# Reading a Nanobody Interface, One Change at a Time

The target is a heavy-metal-associated domain-containing protein from a Spirochaetaceae bacterium.

Target sequence: MEKTLLDMQGGTCTSCSIAIEHFAKRLKGISFVEVDRGKSRIYLEHDGDQANVDKVIEMVQRIGYDAWPAKQAEADQAAPASD

Starting nanobody, numbered sequentially along the chain: QVQLQESGGGLVQAGGSLRLSCAASGSILSDAATGWYRQAPGKQREFVAISLEEETDYAGSVKGRFTISRDNAKNTVYLQMNSLEPEDTAVYYCNVPRRGKEYWGQGTQVTVSA

Predicted complex (target, then binder):
């Protein structure tokens, strides 16, 4: 199981975050999704297949946000609590 | 500007069924996420169901009882609610999260009597 952190553009949108969580976790290889609205980040646990992470990014864009991989050094220090 | 109008709420006995409709202005529903949320008195608004293209998902408490569907030709999304329970009593809201913004209807009251 791998963890990936995405940054996303914009402020919080409660229904947008809920849509992201519900549809991203249905994608192949995605086992956990959590949108951190306070930090504008998406936390993913997945099978390590980058194509599935890319599909999450594409789905976020369809909802109207942009998303991209967080910078690795900053993401490591700001990683969410595992739960 | 997106406008959403819910309808179909009302009073129903436990075990009964009700169908909510949400009509949207323009062709927004064909390529947008659309969803239903509800808020019971004294509680936070909670997720009920969502649809994006051909994908749907539901809150665990309504799975198997509620069905979201949509008619893109009529620019309308529906929530079919079966096997209603008093705990389903709430104001139900239609929602479209689009382009970093979210649009809500005014809500429709659903009351389920024991």
């Amino acid at each position: 199981m791998e963890k990936t952190l995405l940054d996303m553009q914009g402020g919080t949108c409660t229904s947008c975050s809920i849509a992201i969580e519900h549809f991203a976790k249905r994608l192949k290889g995605i086992s956990f999704v959590e949108v951190d609205r306070g930090k504008s980040r998406i936390y993913l646990e997945h099978d390590g297949d980058q194509a599935n992470v890319d599909k999450v990014i594409e789905m976020v864009q369809r909802i109207g946000y942009d998303a991209w991989p967080a910078k690795q050094a900053e993401a490591d220090q700001a990683a969410p609590a595992s739960d | 500007q997106v406008q959403l109008q819910e309808s179909g709420g009302g009073l129903v006995q436990a075990g009964g069924s009700l169908r909510l409709s949400c009509a949207a202005s323009g062709s927004i529903l064909s390529d947008a996420a659309t969803g239903w949320y509800r808020q019971a008195p004294g509680k936070q608004r909670e997720f009920v169901a969502i649809s994006l293209e051909e994908e749907t998902d539901y809150a665990g408490s309504v799975k198997g009882r509620f069905t979201i569907s949509r008619d893109n030709a009529k620019n309308t999304v529906y929530l079919q609610m079966n096997s209603l329970e008093p705990e389903d009593t709430a104001v139900y809201y239609c929602n479209v999260p689009r382009r970093g913004k979210e649009y809500w209807g005014q809500g429709t009251q659903v009351t389920v009597s024991a």

Everything below, structures and outcomes alike, is computed; no binding has been measured.

## Round 1: P97I/G100R

The parent here is the starting nanobody. Two CDR3 residues change together: Pro97 becomes isoleucine and Gly100 becomes arginine. What is the expected binding outcome relative to the parent?

Prediction: P97I/G100R likely improves binding, so both changes carry forward into a new parent. Ile97 keeps Pro97's packing on the target's Ser15 and Cys16. Gly100 only grazes Cys13 and Tyr65, whereas Arg100 packs on Gly64 and Tyr65 and pairs backbone to backbone with Ile63. The added reach of arginine may help, but the two changes are not tested apart.

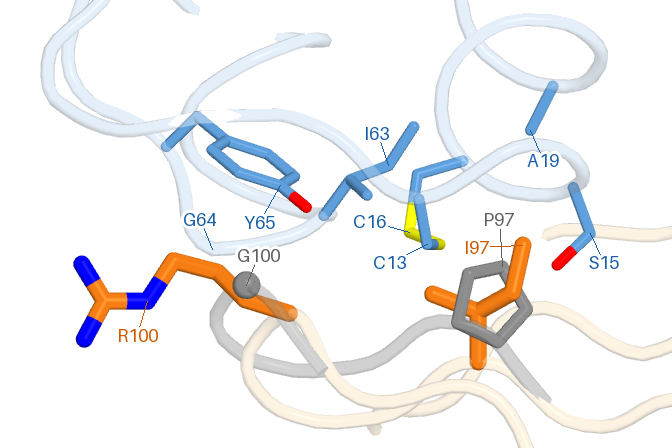
P97I/G100R, with the old side chains in gray, the new ones in orange and target residues including Ser15, Cys16, Gly64 and Tyr65 in blue. Here and below, any dashes link polar atoms that lie close in one sampled model; the text counts only contacts that most of the models share.

## Round 2: K101T

Lysine 101, next door in CDR3, becomes threonine. Good or bad for binding?

Prediction: neither good nor bad; K101T is expected to bind about as well as the parent, which stays as it was. Neither Lys101 nor Thr101 holds a steady contact with the target. Nearby, Arg100's side chain gains a hydrogen bond to the backbone of the target's Gly64, with no visible benefit to the ranking. The simplest inference is that this side chain matters little here.

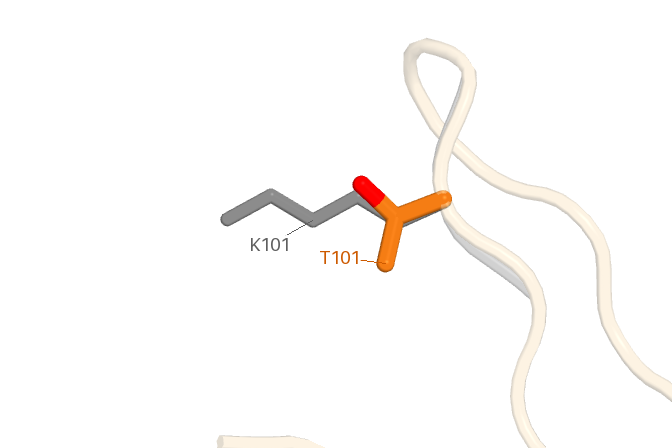
K101T in close-up, with no target residue near enough to be drawn.

## Round 3: E53W/T56G/D57Q

Three CDR2 residues change: Glu53 to tryptophan, Thr56 to glycine and Asp57 to glutamine. How does this alter the interaction between binder and target?

Prediction: E53W/T56G/D57Q greatly diminishes the interaction, and the parent is kept. In the parent, Glu53 forms a salt bridge with the target's Arg62, and Asp57 forms one with Arg26 while also hydrogen-bonding to His22. The backbone of Thr56 bonds to Arg26. The model finds no reliable placement for the changed binder, so there are no new contacts to compare. Losing two negative charges that face arginines is a plausible cause, though the changes cannot be separated.

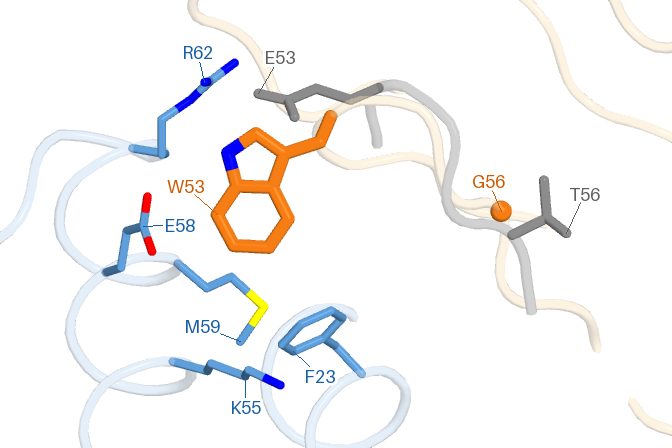
E53W and T56G, shown near target residues Phe23, Lys55, Glu58, Met59 and Arg62.

## Round 4: R99K/E102S

In CDR3, Arg99 becomes lysine and Glu102 becomes serine. What does the pair do to the strength of the complex?

Prediction: R99K/E102S weakens it, and the parent stays. Position 99 makes only a glancing contact with the target's Ile63 before and after. Glu102 packs on Cys13 and hydrogen-bonds to both the side chain and the backbone of Ser15; Ser102 keeps the packing and the side-chain bond but loses the backbone one. Arg100 gains a hydrogen bond to Gln9, which evidently does not compensate. Serine's shorter, uncharged side chain may be the problem, but the two changes came together.

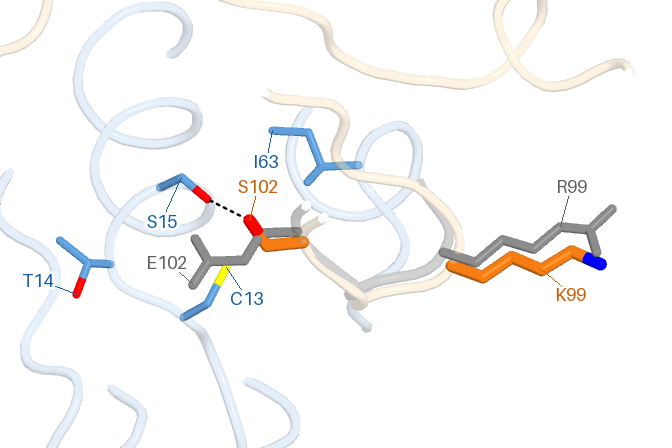
R99K/E102S, with target residues Cys13, Thr14, Ser15 and Ile63.

## Round 5: N95I

Asn95, at the start of CDR3, becomes isoleucine. Is the binder worse after N95I than the parent is?

Prediction: yes, it is expected to bind far worse, and the parent is unchanged. Asn95 hydrogen-bonds to the target's Ser15. With isoleucine there, the model no longer settles on a dependable pose. Isoleucine's side chain cannot form hydrogen bonds, so a polar partner for Ser15 is probably being lost. This is a single change, so the predicted drop belongs to it alone.

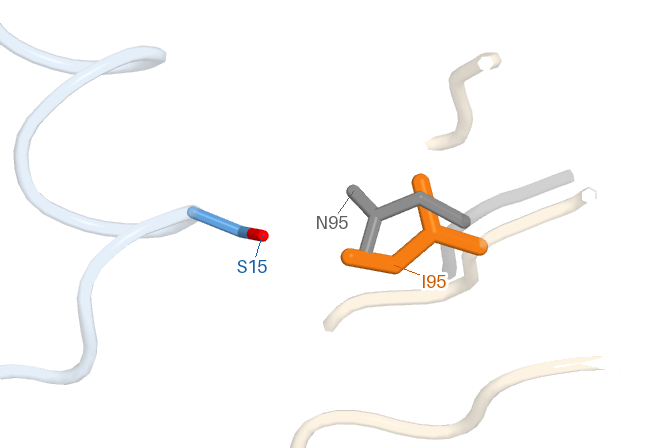
N95I beside the target's Ser15.

## Round 6: N95Q/R99P

Asn95 now becomes glutamine, which keeps the amide group on a longer side chain, while Arg99 becomes proline. What binding outcome is expected relative to the parent?

Prediction: N95Q/R99P likely impairs binding severely, and the parent stays. Asn95's hydrogen bond to the target's Ser15 and Arg99's light touch on Ile63 are both left without a trusted counterpart, because no placement is reliable. Glutamine's extra length may not fit where asparagine does, but the proline could equally be responsible.

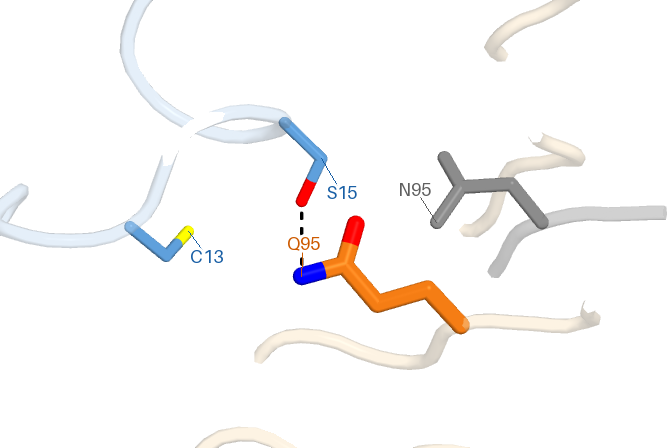
N95Q, with target residues Cys13 and Ser15.

## Round 7: I28S/L29I/A33V

Three CDR1 residues change: Ile28 to serine, Leu29 to isoleucine and Ala33 to valine. None of the three originals holds a steady contact with the target. Good or bad for binding?

Prediction: good; I28S/L29I/A33V is expected to bind better, and all three changes pass into the new parent. Ser28 and Ile29 still make no steady contact, but Val33 now packs on the target's Ile63. Elsewhere, Glu55 gains a salt bridge with Arg62. Valine's larger nonpolar side chain plausibly suits Ile63, although the trio was never split.

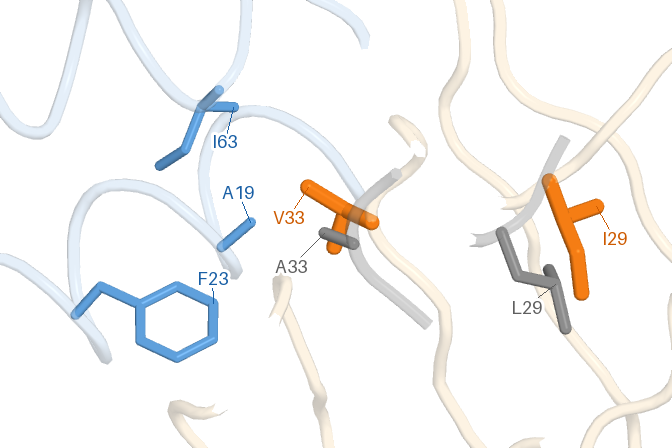
L29I and A33V, with target residues Ala19, Phe23 and Ile63.

## Round 8: L52G/D57S/R100W

Two CDR2 residues and one in CDR3 change: Leu52 to glycine, Asp57 to serine and Arg100 to tryptophan. How is the interaction with the target altered?

Prediction: L52G/D57S/R100W diminishes it drastically, so the parent is retained. The parent's Leu52 packs on Phe23 and Arg62. Its Asp57 contacts His22 and bridges to Arg26, and its Arg100 packs on Gln9, Gly64 and Tyr65 and hydrogen-bonds to Gln9. None of these can be traced afterward, since the modelled pose is not credible. Glycine removes a nonpolar side chain and serine removes a charge; either could contribute, as could tryptophan.

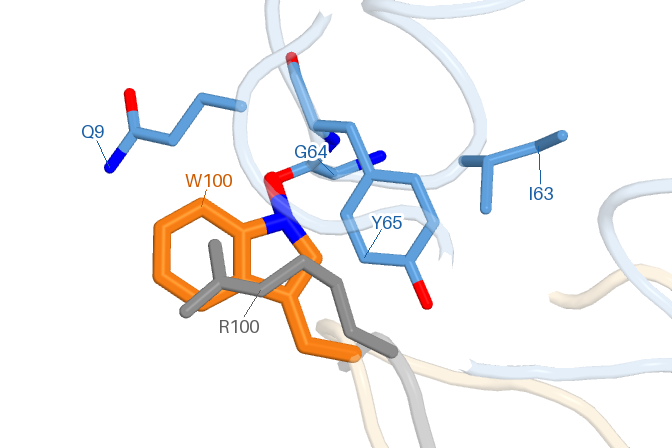
R100W, with target residues Gln9, Ile63, Gly64 and Tyr65.

## Round 9: S51E/L52I/D57N

Three CDR2 residues change: Ser51 to glutamate, Leu52 to isoleucine and Asp57 to asparagine. What does this do to the strength of the complex?

Prediction: S51E/L52I/D57N weakens it greatly, and the parent stands. Ser51 only brushes the target's Phe23, while Leu52 packs on Phe23 and Arg62. Asp57 hydrogen-bonds to His22 and bridges to Arg26. The new binder has no trustworthy pose. Asparagine is close to aspartate in size but uncharged, so it cannot keep the salt bridge; how much that matters beside the other two changes is unknown.

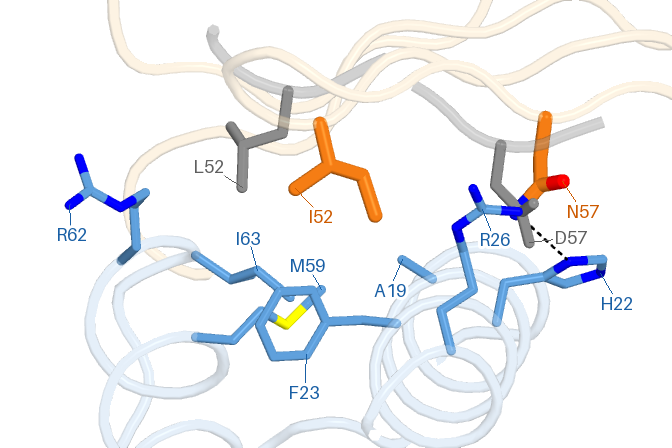
L52I and D57N, among target residues including His22, Phe23, Arg26 and Arg62.

## Round 10: D57W/E102S

Asp57 in CDR2 becomes tryptophan, and Glu102 in CDR3 becomes serine. Is the result a worse binder than the parent?

Prediction: yes, D57W/E102S is expected to bind far worse, and the parent is kept. Asp57 bonds to His22 and Arg26 of the target; Glu102 packs on Cys13 and hydrogen-bonds to Ser15. No dependable placement survives. Tryptophan is bulky and carries no charge to offer Arg26, a likely handicap, but serine changes a second contact site at the same time.

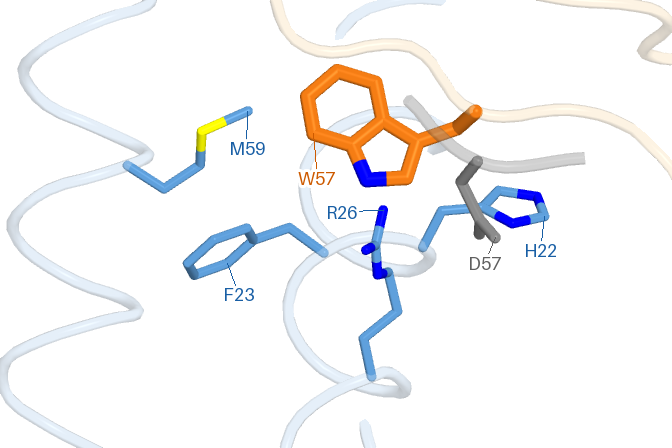
D57W, with target residues His22, Phe23, Arg26 and Met59.

## Round 11: E102L

Glu102 becomes leucine, with nothing else altered. What is the expected outcome relative to the parent?

Prediction: E102L likely impairs binding severely, and the parent remains. Glu102 packs on the target's Cys13 and hydrogen-bonds to Ser15 through both that residue's side chain and its backbone. The model gives no confident placement with leucine. Leucine's side chain can pack but cannot hydrogen-bond, so the lost polar contacts are the likely reason.

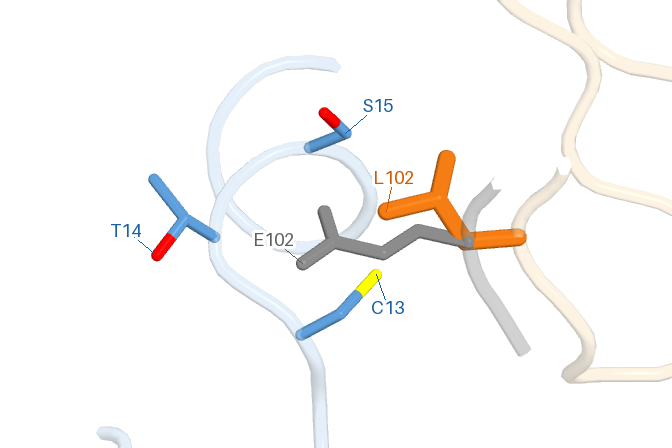
E102L, with target residues Cys13, Thr14 and Ser15.

## Round 12: L52V

Leu52 in CDR2 becomes valine, a nonpolar residue one carbon smaller. Good or bad for binding?

Prediction: bad, by a wide margin; the parent holds. Val52 still packs on the target's Phe23 but exchanges Arg62 for Met59. Other contacts shift too: Val33 leaves Ile63, Glu55 loses its salt bridge with Arg62, and Asp57 loses its own with Arg26. Glu53 gains packing on Arg62, and Arg100 gains a backbone pairing with Ile63. Valine's shorter reach may disturb the surrounding fit.

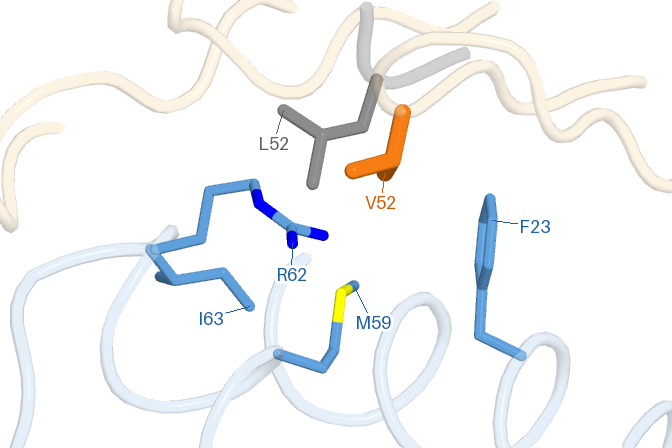
L52V, with target residues Phe23, Met59, Arg62 and Ile63.

## Round 13: S51D

Ser51 in CDR2 becomes aspartate. How does this alter the interaction with the target?

Prediction: S51D diminishes it strongly, and the parent stays. Ser51's faint touch on Phe23 disappears. Ile50 and Glu55 also stop packing on Phe23, and Leu52 leaves Arg62's side, though its backbone now hydrogen-bonds to that arginine. Glu53 gains packing on Arg62, and Glu55 gains a salt bridge with Arg26. A charged group is probably a poor neighbor for the nonpolar ring of Phe23.

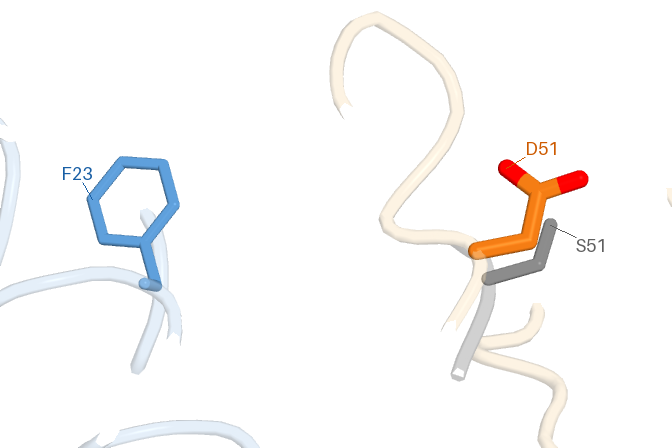
S51D beside the target's Phe23.

## Round 14: S51T/L52A/T56R

Three CDR2 residues change: Ser51 to threonine, Leu52 to alanine and Thr56 to arginine. What happens to the strength of the complex?

Prediction: S51T/L52A/T56R weakens it greatly, leaving the parent in place. Thr51 still only skims the target's Phe23. Ala52 packs on Phe23 but not Arg62, and Arg56 hydrogen-bonds to Arg26 through its backbone. Val33's packing on Ile63 and Glu55's bridge to Arg62 are lost, while Arg100 gains backbone bonds to Ile63 and Tyr65. Alanine's small side chain is one plausible weakness; the trio hides its share.

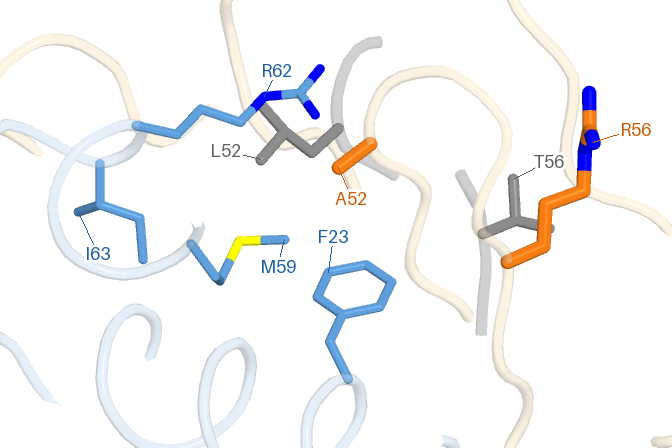
L52A and T56R, with target residues Phe23, Met59, Arg62 and Ile63.

## Round 15: D57S/I97F

Asp57 in CDR2 becomes serine, and Ile97 in CDR3 becomes phenylalanine. Does this binder bind worse than the parent?

Prediction: yes, D57S/I97F is expected to bind far worse, and the parent is retained. Yet Phe97 packs on more of the target, reaching Cys13, Cys16, Ile63 and Tyr65, and Ser57 hydrogen-bonds to His22 and Arg26. Against that, Asp57's salt bridge with Arg26 goes, as do Glu55's with Arg62, Leu52's packing on Arg62 and Glu102's bond to the Ser15 side chain. Perhaps the larger ring displaces its neighbors; extra packing alone does not predict a better binder.

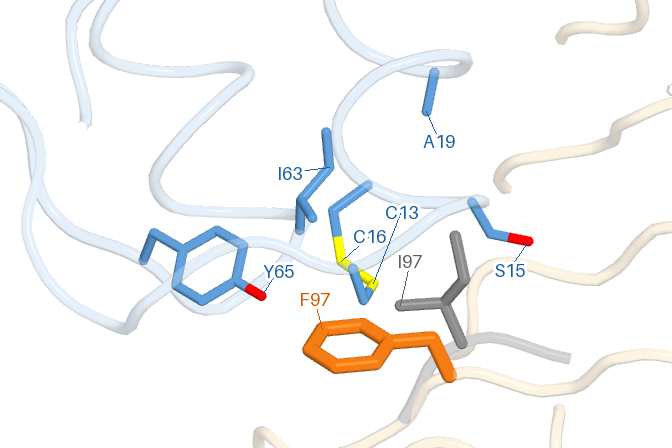
I97F, with target residues including Cys13, Ser15, Cys16, Ile63 and Tyr65.

## Round 16: A32L

Ala32 in CDR1 becomes leucine. What binding outcome is expected relative to the parent?

Prediction: A32L likely improves binding, and it joins the new parent. Neither Ala32 nor Leu32 steadily contacts the target. The visible difference is next door, where Val33 now packs on Ala19 as well as Ile63. Leucine may be acting indirectly through its neighbor, but the contacts do not establish that.

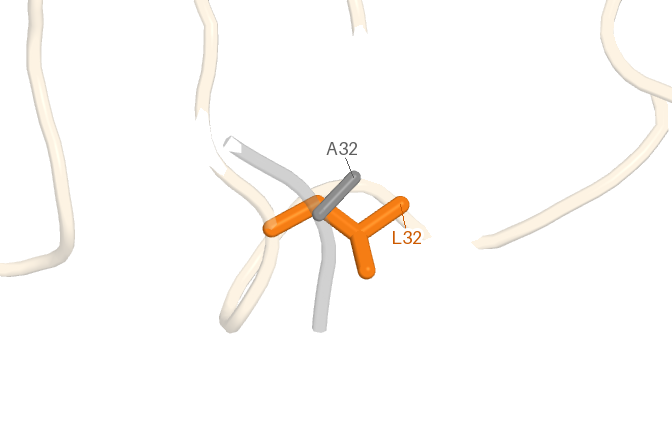
A32L in close-up, with no target residue near enough to be drawn.

## Round 17: E102D

Glu102 in CDR3 becomes aspartate, which keeps the negative charge on a shorter side chain. Good or bad for binding?

Prediction: bad; E102D is expected to weaken binding, and the parent is unchanged. Asp102 still packs on the target's Cys13 and hydrogen-bonds to the Ser15 side chain, but it loses the bond to the Ser15 backbone. Charge alone seems insufficient; glutamate's extra length probably matters.

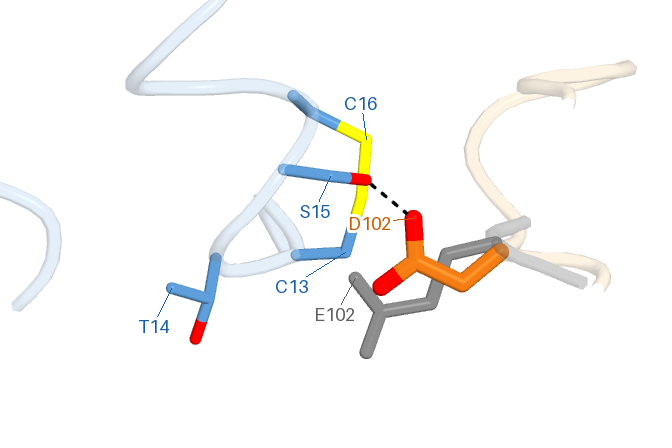
E102D, with target residues Cys13, Thr14, Ser15 and Cys16.

## Round 18: D57S

Asp57 in CDR2 becomes serine, this time alone. How is the interaction altered?

Prediction: D57S diminishes the interaction, and the parent stays. Ser57 keeps the hydrogen bond to the target's His22 and the packing there, but loses both the packing on Arg26 and the salt bridge with it. Ile50 gains packing on His22, which does not make up the difference. The missing negative charge opposite Arg26 is the likely reason.

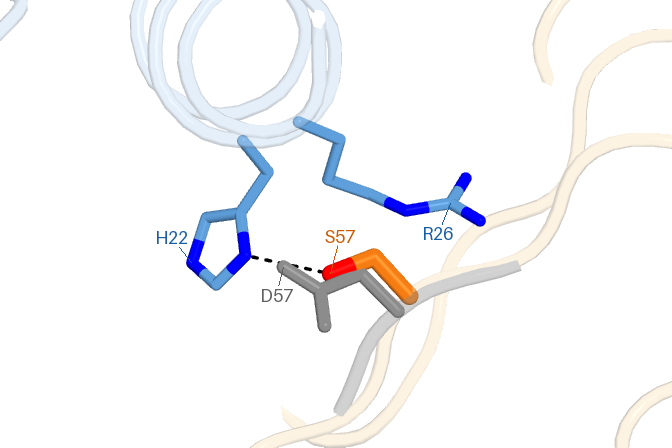
D57S, with target residues His22 and Arg26.

## Round 19: V33A/L52I/R100M

One residue in each CDR changes: Val33 to alanine, Leu52 to isoleucine and Arg100 to methionine. What does this do to the strength of the complex?

Prediction: V33A/L52I/R100M weakens it greatly, so the parent stands. Ala33 loses the packing on the target's Ala19 and Ile63. Ile52 keeps Phe23 and Arg62 and adds Ile63, while Met100 packs on Gln9 and Tyr65 but leaves Gly64. Asp57's salt bridge with Arg26 also disappears. Alanine's smaller side chain could explain part of the drop, but the three effects cannot be separated.

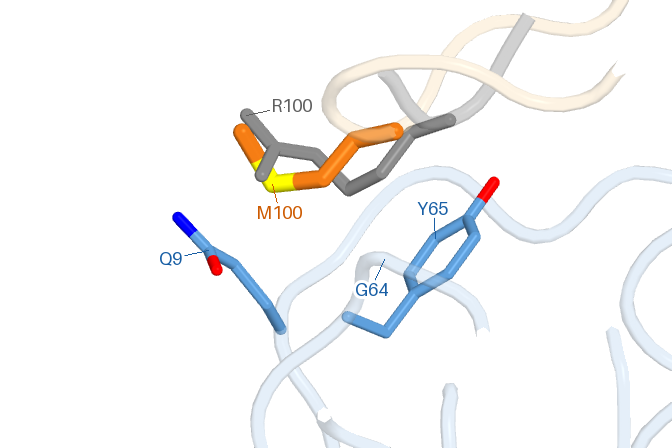
R100M, with target residues Gln9, Gly64 and Tyr65.

## The best design

The best design overall is the parent left by A32L. It carries I28S, L29I, A32L, A33V, P97I and G100R, and is predicted to bind far better than the starting nanobody, with moderate confidence in the modelled interface.

Final sequence: QVQLQESGGGLVQAGGSLRLSCAASGSSISDLVTGWYRQAPGKQREFVAISLEEETDYAGSVKGRFTISRDNAKNTVYLQMNSLEPEDTAVYYCNVIRRRKEYWGQGTQVTVSA

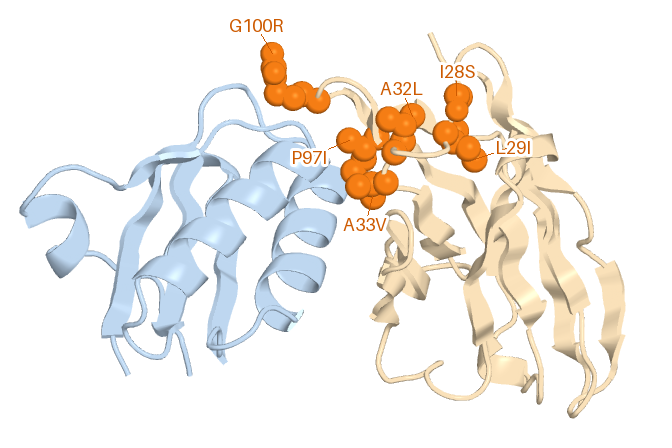
The whole final complex, with the target in pale blue, the binder in pale orange and the side chains that differ from the start as orange spheres.

## What this target wants from a binder

The predictions favor acidic side chains opposite the target's arginines. Asp57 serves Arg26 and His22, and serine alone there is predicted to weaken binding. Glu53 and Glu55 face Arg62; neither was tested alone.

Around Ser15, they favor Asn95 and Glu102. Isoleucine at 95 and leucine at 102 each fare far worse, and even aspartate at 102 loses ground, so both polarity and length appear to count.

Against Phe23, they favor leucine at 52: valine alone is far worse, and the glycine, alanine and isoleucine versions all failed in company with other changes. Position 51 is best left as a small, uncharged serine, since aspartate alone is far worse.

Val33, Ile97 and Arg100 look useful against Ile63, Ser15/Cys16 and Gly64/Tyr65 respectively, but each arrived with other changes, so their individual value is uncertain. Leu32 helps without touching the target, for reasons the contacts leave open, and position 101 tolerates threonine.

Above all, avoid trading a matched polar or charged contact for bulk, and do not judge a change by the contacts it adds without checking those it costs.